# A nanobody against a viral adenosylmethionine decarboxylase

The target was adenosylmethionine decarboxylase from an unclassified Prasinovirus, possibly a single domain of it. The site centred on a helix rich in both acidic and basic side chains, flanked by a pair of isoleucines on a second helix and by nearby strands and loops. The binder was a 122-residue nanobody.

Target sequence: MKHLIGLLEDCEIKTIQELDERMTRVAKFCEFTVVSQAFHQFEPFGATGVLVLAESHFSAHTYPEHRKVYLDVFCCSADFDPKKCAKIIEIIFGGKLEWQVVIR

Starting nanobody: QVQLVESGGGVVQAGGSLRLSCAASGSISSNSILAWYRQAPGNVRRLVAAIYNSDGKANYEDSVRGRFTISRDNAENTVSLQMNSLKPEDTAIYYCNVDSLKDRNPGGGQSWGQGTQVTVSS

Structure prediction before any mutation:
Amino acid sequence: MKHLIGLLEDCEIKTIQELDERMTRVAKFCEFTVVSQAFHQFEPFGATGVLVLAESHFSAHTYPEHRKVYLDVFCCSADFDPKKCAKIIEIIFGGKLEWQVVIR
Amino acid sequence: QVQLVESGGGVVQAGGSLRLSCAASGSISSNSILAWYRQAPGNVRRLVAAIYNSDGKANYEDSVRGRFTISRDNAENTVSLQMNSLKPEDTAIYYCNVDSLKDRNPGGGQSWGQGTQVTVSS
């Protein structure tokens, strides 16, 4: 199984709404089936979120004060393409993504 | 259930400019992402630019960054793509897309236009 682990540089996401929109769009583009979600808003800004997937999960944690987003995509599907997913994350979130795949 | 109609395509010389427009019929929710895609002959449709209706942030594919500008006009209910410094490799059918993002299923909550041809001659 493939686990994409990433760090977005130069990406400022402050709110649950911003994070949810971006995570949801990535999930739809990658054809993930979202079955549940949870988000938390930090003060004065910053958010963390998880999309529970039929295929596993997609999580992200933002540090807008440092213009960073930490994320991971764990997908059990044999059709999961981490390189395609990484390119879409970069376009949808903005910034520059540093990423790797961990085989689990 | 938004209907989208693209316009502004055509033939232009390399180095020229075009402005694509996408008129929406019906309400576009504040949670929507609006986007332009393009499809060159023999290739898959690819995302070019996206703008978030909620905060106006715009993101671009690397090959168009600095040359293309996506913008949203809430009063006119349109999304536009200003394309400058056009190159022959920008030749494609350009498609407008609106995604409400409230429907988390793939394909759900999306609307597509019919496409408009852009041809850049050398």

All structures and binding effects described here were computed, and none was measured in a laboratory. Residues are numbered sequentially along each chain, without an antibody numbering scheme. At each step, a script made substitutions in the reference, the best design up to that point, and they were kept only if the variant ranked higher.

## The contacts of CDR2 and CDR3

The first step changed binder Tyr52 to Ser. This CDR2 tyrosine had rested against target Glu21 and Arg22 and hydrogen-bonded to the backbone of Ile92. What the substitution produced was weaker predicted binding, with no reliable placement on the target. Serine retained a hydroxyl but presumably lacked the reach and surface of the ring.

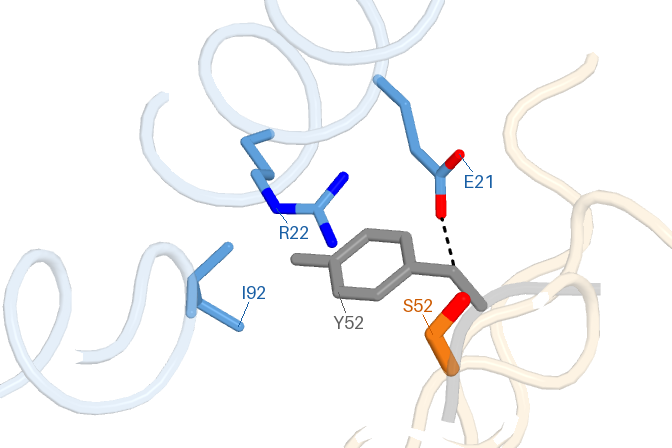
Tyr52 to Ser beside Glu21, Arg22 and Ile92, with the old side chain gray, the new one orange and target residues blue. These views use one predicted model apiece and draw its polar contacts as dashes; the discussion ignores those that don't recur across predictions.

Next, CDR3 Arg104 was changed to Tyr. The arginine had formed a salt bridge with target Asp20, hydrogen-bonded to Thr24 and lain against Thr24, Val34 and Gln37. The variant's computed binding was much weaker than that of the reference, and its position was uncertain. A rigid, neutral ring probably could not replace a flexible chain ending in a positive charge.

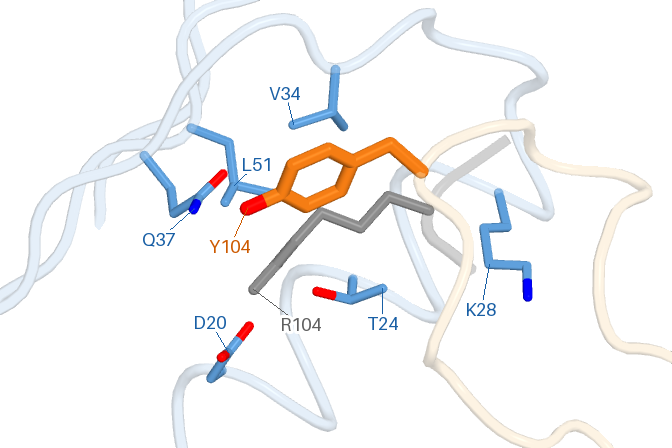
Arg104 to Tyr, laid onto the earlier pose, near target Asp20, Thr24, Val34 and Gln37.

Binder Tyr52 to Pro again removed the ring lying on target Glu21 and Arg22. According to the structural model, this greatly decreased binding. No dependable complex emerged; besides losing the aromatic surface, proline may have strained the CDR2 backbone.

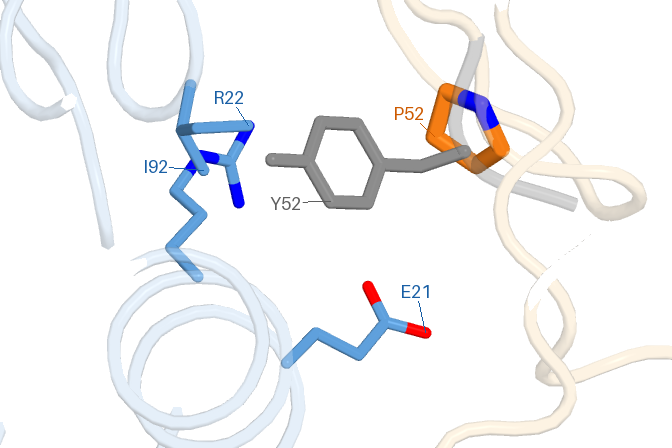
Tyr52 to Pro beside target Glu21, Arg22 and Ile92.

## The acidic end of the helix

In CDR1, Asn31 to Pro replaced a side chain that had hydrogen-bonded to target Gln17. The variant's predicted affinity was higher, and it became the reference. Pro31 lay against target Glu21, while binder Pro106 gained contact with target Phe32. An exposed hydrogen bond is often worth little because water competes for it, and proline may also have steadied the loop.

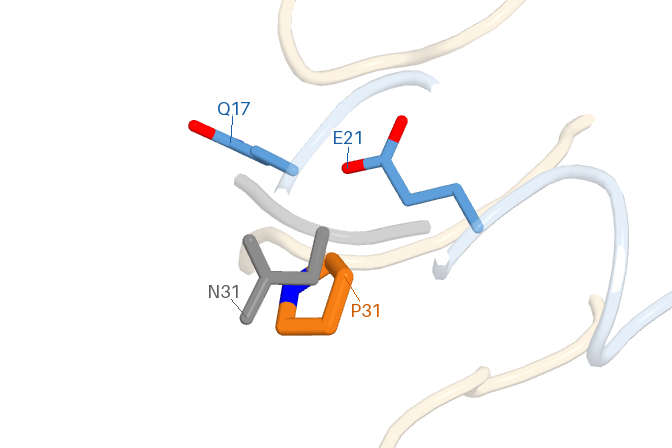
Asn31 to Pro beside target Gln17 and Glu21.

Asp55 to Glu lengthened a CDR2 side chain that had paired with target Arg22 while sitting close to the like-charged Glu18. The model indicated that this variant probably bound far less strongly, and it could not be docked with confidence. Since the charge was unchanged, geometry was the likely cause: an extra methylene could have carried the carboxylate away from Arg22 or toward Glu18.

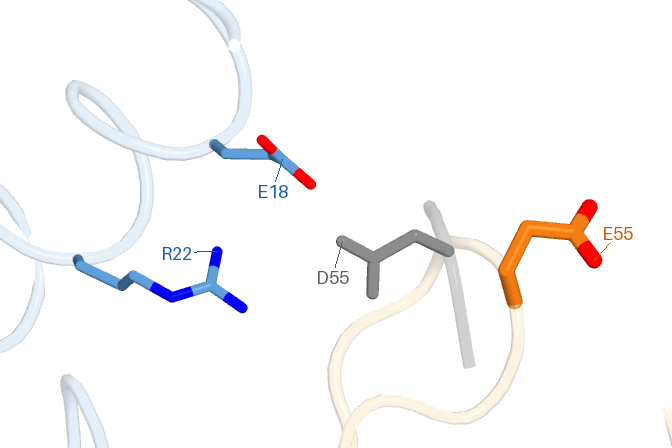
Asp55 to Glu, laid onto the earlier pose, near target Glu18 and Arg22.

## CDR3 along the helix

One step combined binder Tyr52 to Asp, Arg104 to Lys and Asn105 to Ser. Tyr52 had covered target Glu21 and Arg22, Arg104 had engaged Asp20 and Thr24, and Asn105 had only grazed Lys28. Following these substitutions, the binder was expected to bind much less tightly, and it had no settled pose. Loss of the ring or of the guanidinium group could have been responsible, but the effects were inseparable.

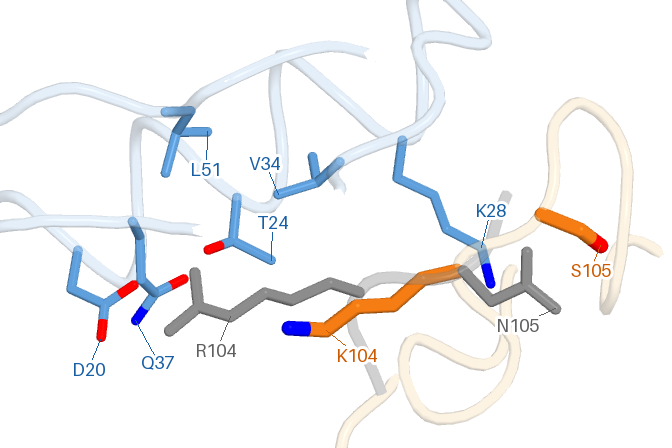
Arg104 to Lys and Asn105 to Ser near target Asp20, Thr24, Lys28, Val34 and Gln37.

Asp99 to Tyr altered the CDR3 residue that had lain against target Arg25 and Lys28 and formed salt bridges with both. The result was far weaker predicted binding, without a trustworthy pose. A compact carboxylate suited this basic patch, whereas tyrosine presumably brought bulk and left the charges unanswered.

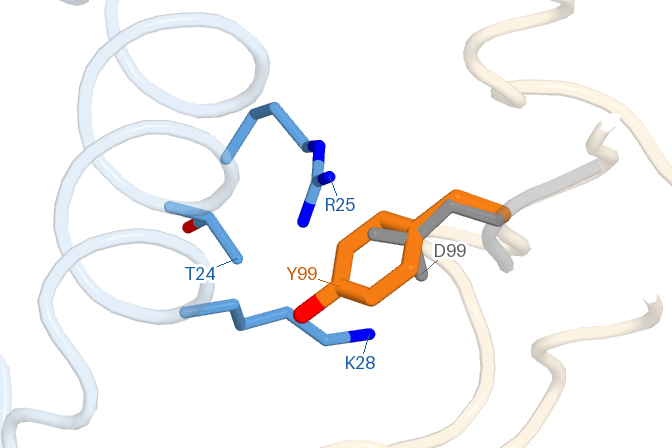
Asp99 to Tyr, laid onto the earlier pose, near target Thr24, Arg25 and Lys28.

Binder Ser54 to Thr, Asp99 to Trp and Arg104 to Met were then made together. Ser54 had hydrogen-bonded to target Glu21, Asp99 had paired with Arg25 and Lys28, and Arg104 with Asp20. Computed binding fell far below that of the reference, and the orientation was unresolved. Removing both CDR3 charges was a plausible cause, although no single substitution could be blamed.

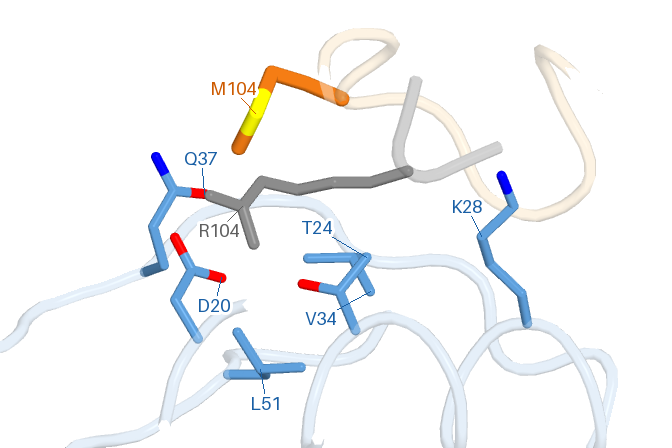
Arg104 to Met, laid onto the earlier pose, near target Asp20, Thr24, Val34 and Gln37.

## Packing around Glu21 and Arg25

Binder Tyr52 to Phe deleted the hydroxyl from the ring that had touched target Glu21 and Arg22 and bonded to the Ile92 backbone. In the model, this increased binding, and the substitution was carried forward. Phe52 kept the packing without the hydrogen bond. Elsewhere, binder Asp62 gained a salt bridge with target Lys96, while binder Asp55 approached the like-charged Glu21. The ring appeared to be the useful part; the hydroxyl may not have repaid the cost of shedding its water.

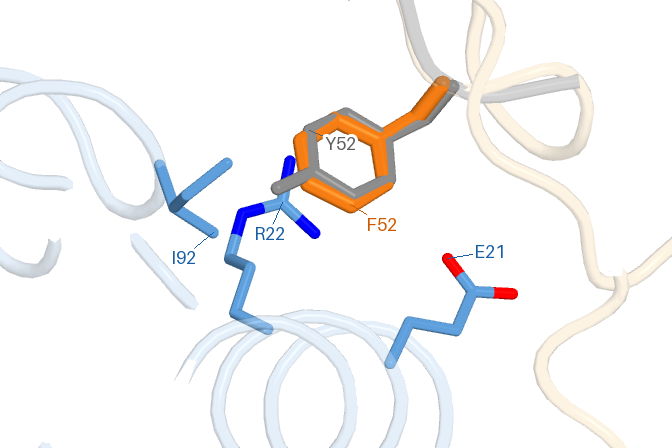
Tyr52 to Phe beside target Glu21, Arg22 and Ile92.

In CDR3, Leu101 to Gln replaced a side chain that had lain across target Glu21, Thr24 and Arg25. The variant's modelled affinity was lower. Gln101 still touched Arg25 and hydrogen-bonded to its backbone, and binder Phe52 reached target Ile92, but position 101 lost contact with Glu21 and Thr24. Charged and polar residues have nonpolar carbons too, and leucine probably covered these better than an amide could.

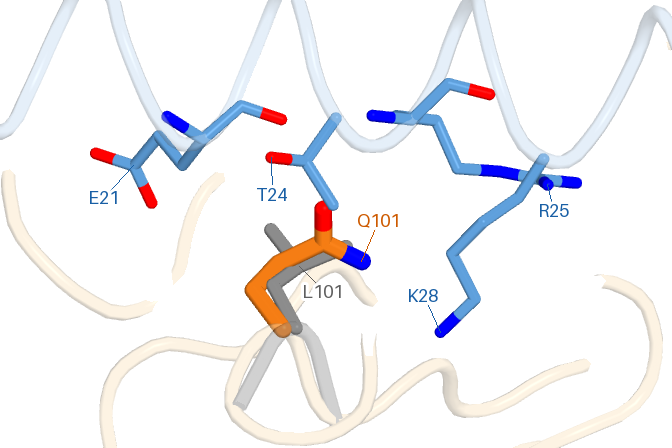
Leu101 to Gln beside target Glu21, Thr24, Arg25 and Lys28.

The following step joined binder Pro31 to Lys, Ser54 to Leu and Asn59 to Ala. Pro31 and Ser54 had contacted target Glu21, and Asn59 had hydrogen-bonded to the backbone of Ile91 and Ile92. By prediction, the variant bound far less strongly, with no well-defined complex. Neither leucine nor alanine could supply the former side-chain hydrogen bonds, though each substitution's share remained unknown.

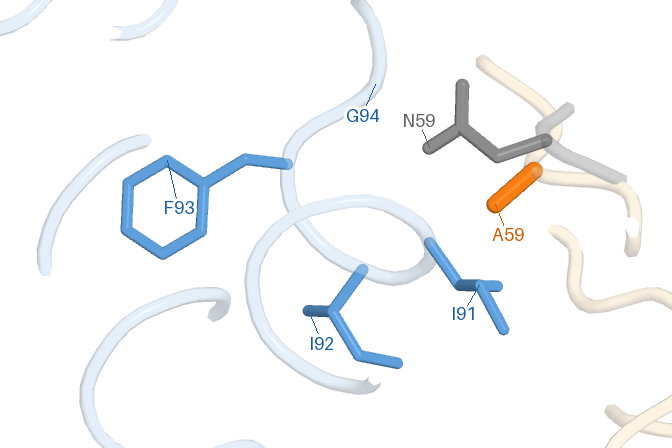
Asn59 to Ala, laid onto the earlier pose, near target Ile91, Ile92, Phe93 and Gly94.

Binder Phe52 to Leu put a branched aliphatic group where the ring had met target Glu21 and Arg22. The binder was then expected to hold the target much less tightly. Leu52 touched the same residues, but binder Asn59 lost its bond to the Ile92 backbone while gaining contact with Ile91, and the salt bridge from binder Asp62 to target Lys96 disappeared. Hydrophobicity alone seemed insufficient; a flat ring may have better supported the surrounding contacts.

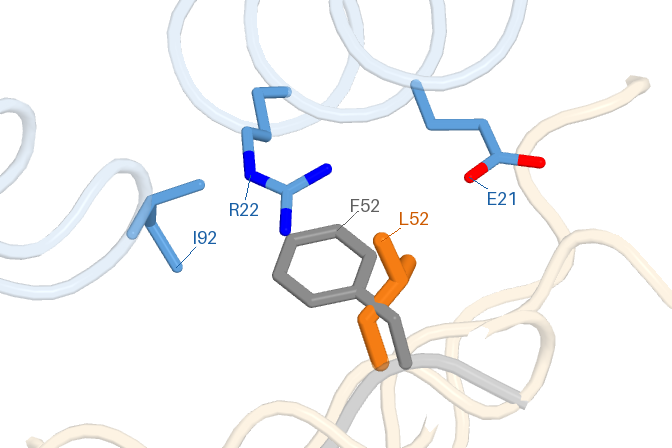
Phe52 to Leu beside target Glu21, Arg22 and Ile92.

## CDR1 and the neighbouring loops

Binder Pro31 to Ser, Ile33 to Tyr and Ser100 to Tyr came in one step. Pro31 had rested on target Glu21, Ile33 on Arg25, and Ser100 had a backbone hydrogen bond with Lys28. Together they produced tighter predicted binding, and all three entered the reference. Tyr33 spanned target Arg25 and Ile92, Tyr100 kept the backbone bond, and Ser31 only brushed Gln17 and Glu21. Binder Phe52 and Asn59 gained packing on Ile92 and Ile91 respectively, while framework Leu47 withdrew from Ile88 and Ile91. Tyr33 bridging the two helices was a plausible explanation, but was never tested alone.

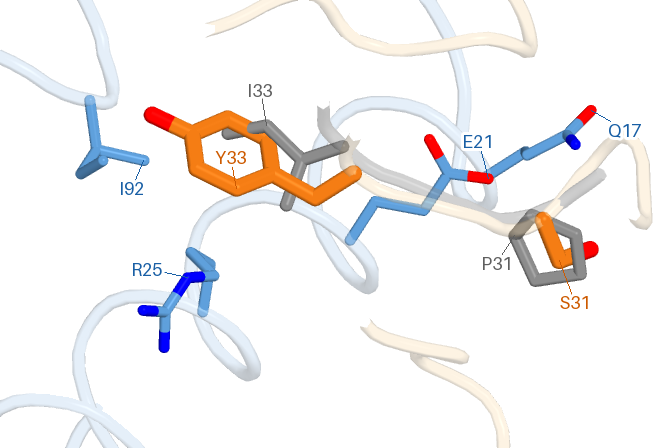
Ile33 to Tyr and Pro31 to Ser beside target Gln17, Glu21, Arg25 and Ile92.

Binder Tyr33 to Leu, Asp55 to Asn and Leu101 to Ser followed. Tyr33 had touched target Arg25 and Ile92, Asp55 had paired with Arg22, and Leu101 had covered Glu21 and Arg25. This variant's computed binding was much weaker, and the nanobody shifted on the target. Leu33 met Arg25 and Phe29, Asn55 had no lasting contact, and Ser101 made only a backbone hydrogen bond with Lys28. Binder Ser54 also lost its bond to Glu21. The combined loss of packing and a salt bridge probably outweighed the contacts gained.

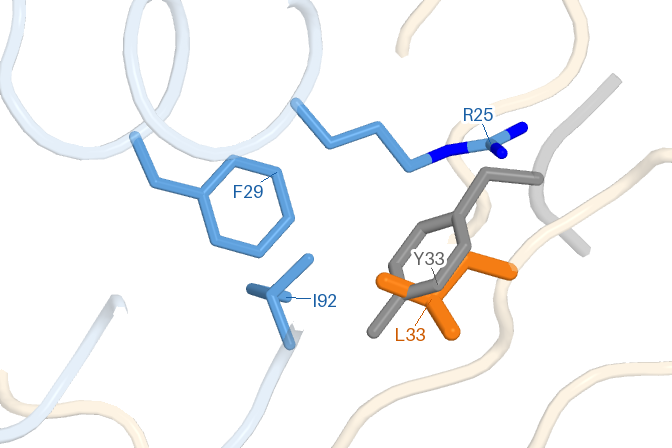
Tyr33 to Leu beside target Arg25, Phe29 and Ile92.

Binder Phe52 to Lys replaced the ring that now touched target Glu21, Arg22 and Ile92. The model showed a sharp decrease in binding and gave no credible pose. Lysine might have complemented Glu21, but it lacked an aromatic face and would have brought a positive charge near Arg22.

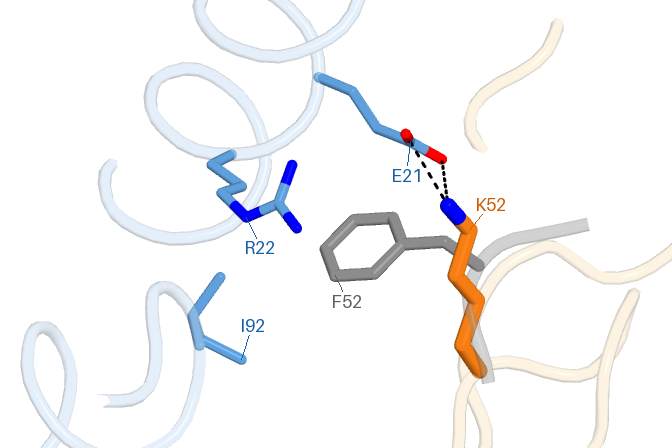
Phe52 to Lys beside target Glu21, Arg22 and Ile92.

In CDR1, Ser30 to Asp changed a residue in only glancing contact with target Glu21. Predicted affinity was far lower, and the placement was doubtful. So slight a contact did not explain this, although repulsion from the acidic end of the helix was possible.

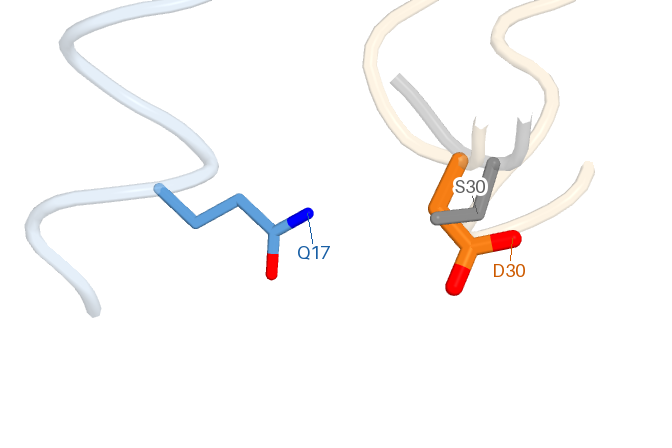
Ser30 to Asp, laid onto the earlier pose, near target Gln17.

## The CDR3 loop

Binder Asp103 to Glu, Arg104 to Met and Asn105 to Leu altered consecutive residues. Asp103 had a backbone hydrogen bond with target Lys28, which Asn105 skimmed, and Arg104 had reached Asp20, Thr24, Val34 and Gln37. The variant probably bound far less strongly, judging by a prediction that left its pose undetermined. Methionine could not form the salt bridge, which may have mattered, but its neighbours could also have contributed.

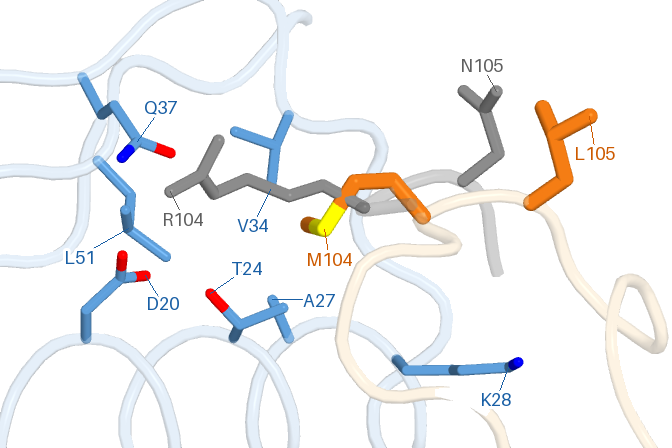
Arg104 to Met and Asn105 to Leu near target Asp20, Thr24, Lys28, Val34 and Gln37.

Binder Leu101 to Lys introduced a charge where leucine had lain on target Glu21 and Arg25. Following this substitution, much looser binding was expected, and no convincing complex was found. As with glutamine, nonpolar cover was probably lost, and nearby Arg25 and Lys28 may also have repelled the lysine.

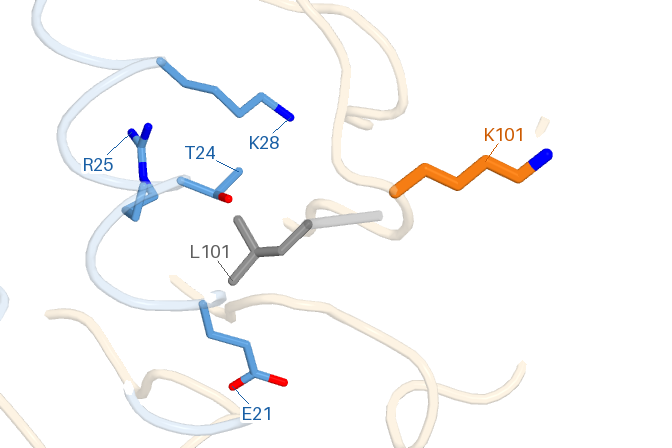
Leu101 to Lys, laid onto the earlier pose, near target Glu21, Thr24, Arg25 and Lys28.

## What the site favored

The best design carried Asn31 to Ser (by way of proline), Ile33 to Tyr, Tyr52 to Phe and Ser100 to Tyr. Its predicted binding was far stronger than that of the starting nanobody, and its interface was modelled with confidence.

Final nanobody: QVQLVESGGGVVQAGGSLRLSCAASGSISSSSYLAWYRQAPGNVRRLVAAIFNSDGKANYEDSVRGRFTISRDNAENTVSLQMNSLKPEDTAIYYCNVDYLKDRNPGGGQSWGQGTQVTVSS

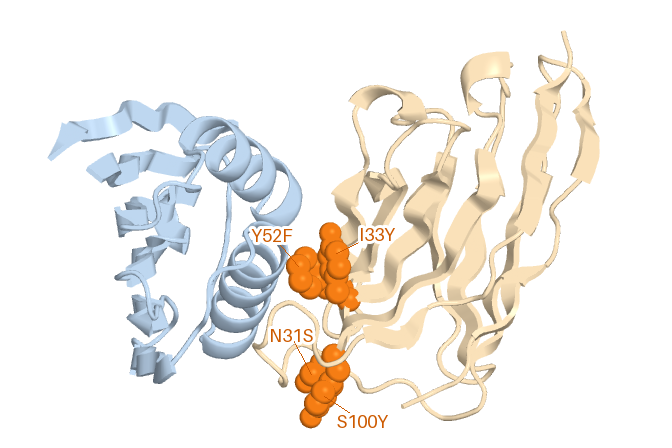
The final complex, with the target pale blue, the binder pale orange and side chains that differ from the start as orange spheres.

The predictions favored an aromatic ring at binder position 52, preferably phenylalanine, over target Glu21, Arg22 and Ile92, and nonpolar leucine at 101 against Glu21 and Arg25. They also favored closely matched charges: binder Arg104 for target Asp20, Asp99 for Arg25 and Lys28, and the short Asp55 for Arg22. Tyr33 between the helices, and the hydrogen bonds from binder Ser54 and Asn59, belonged to the preferred interface, though their evidence came only from combined substitutions. Position 31 accommodated proline or, with other changes, serine.

The predictions argued against nonaromatic residues at 52, polar or charged ones at 101, neutral rings at 99 or 104, glutamate at 55 and aspartate at 30. On this highly charged surface, they favored covering the nonpolar parts of the target's side chains while leaving the central salt bridges intact.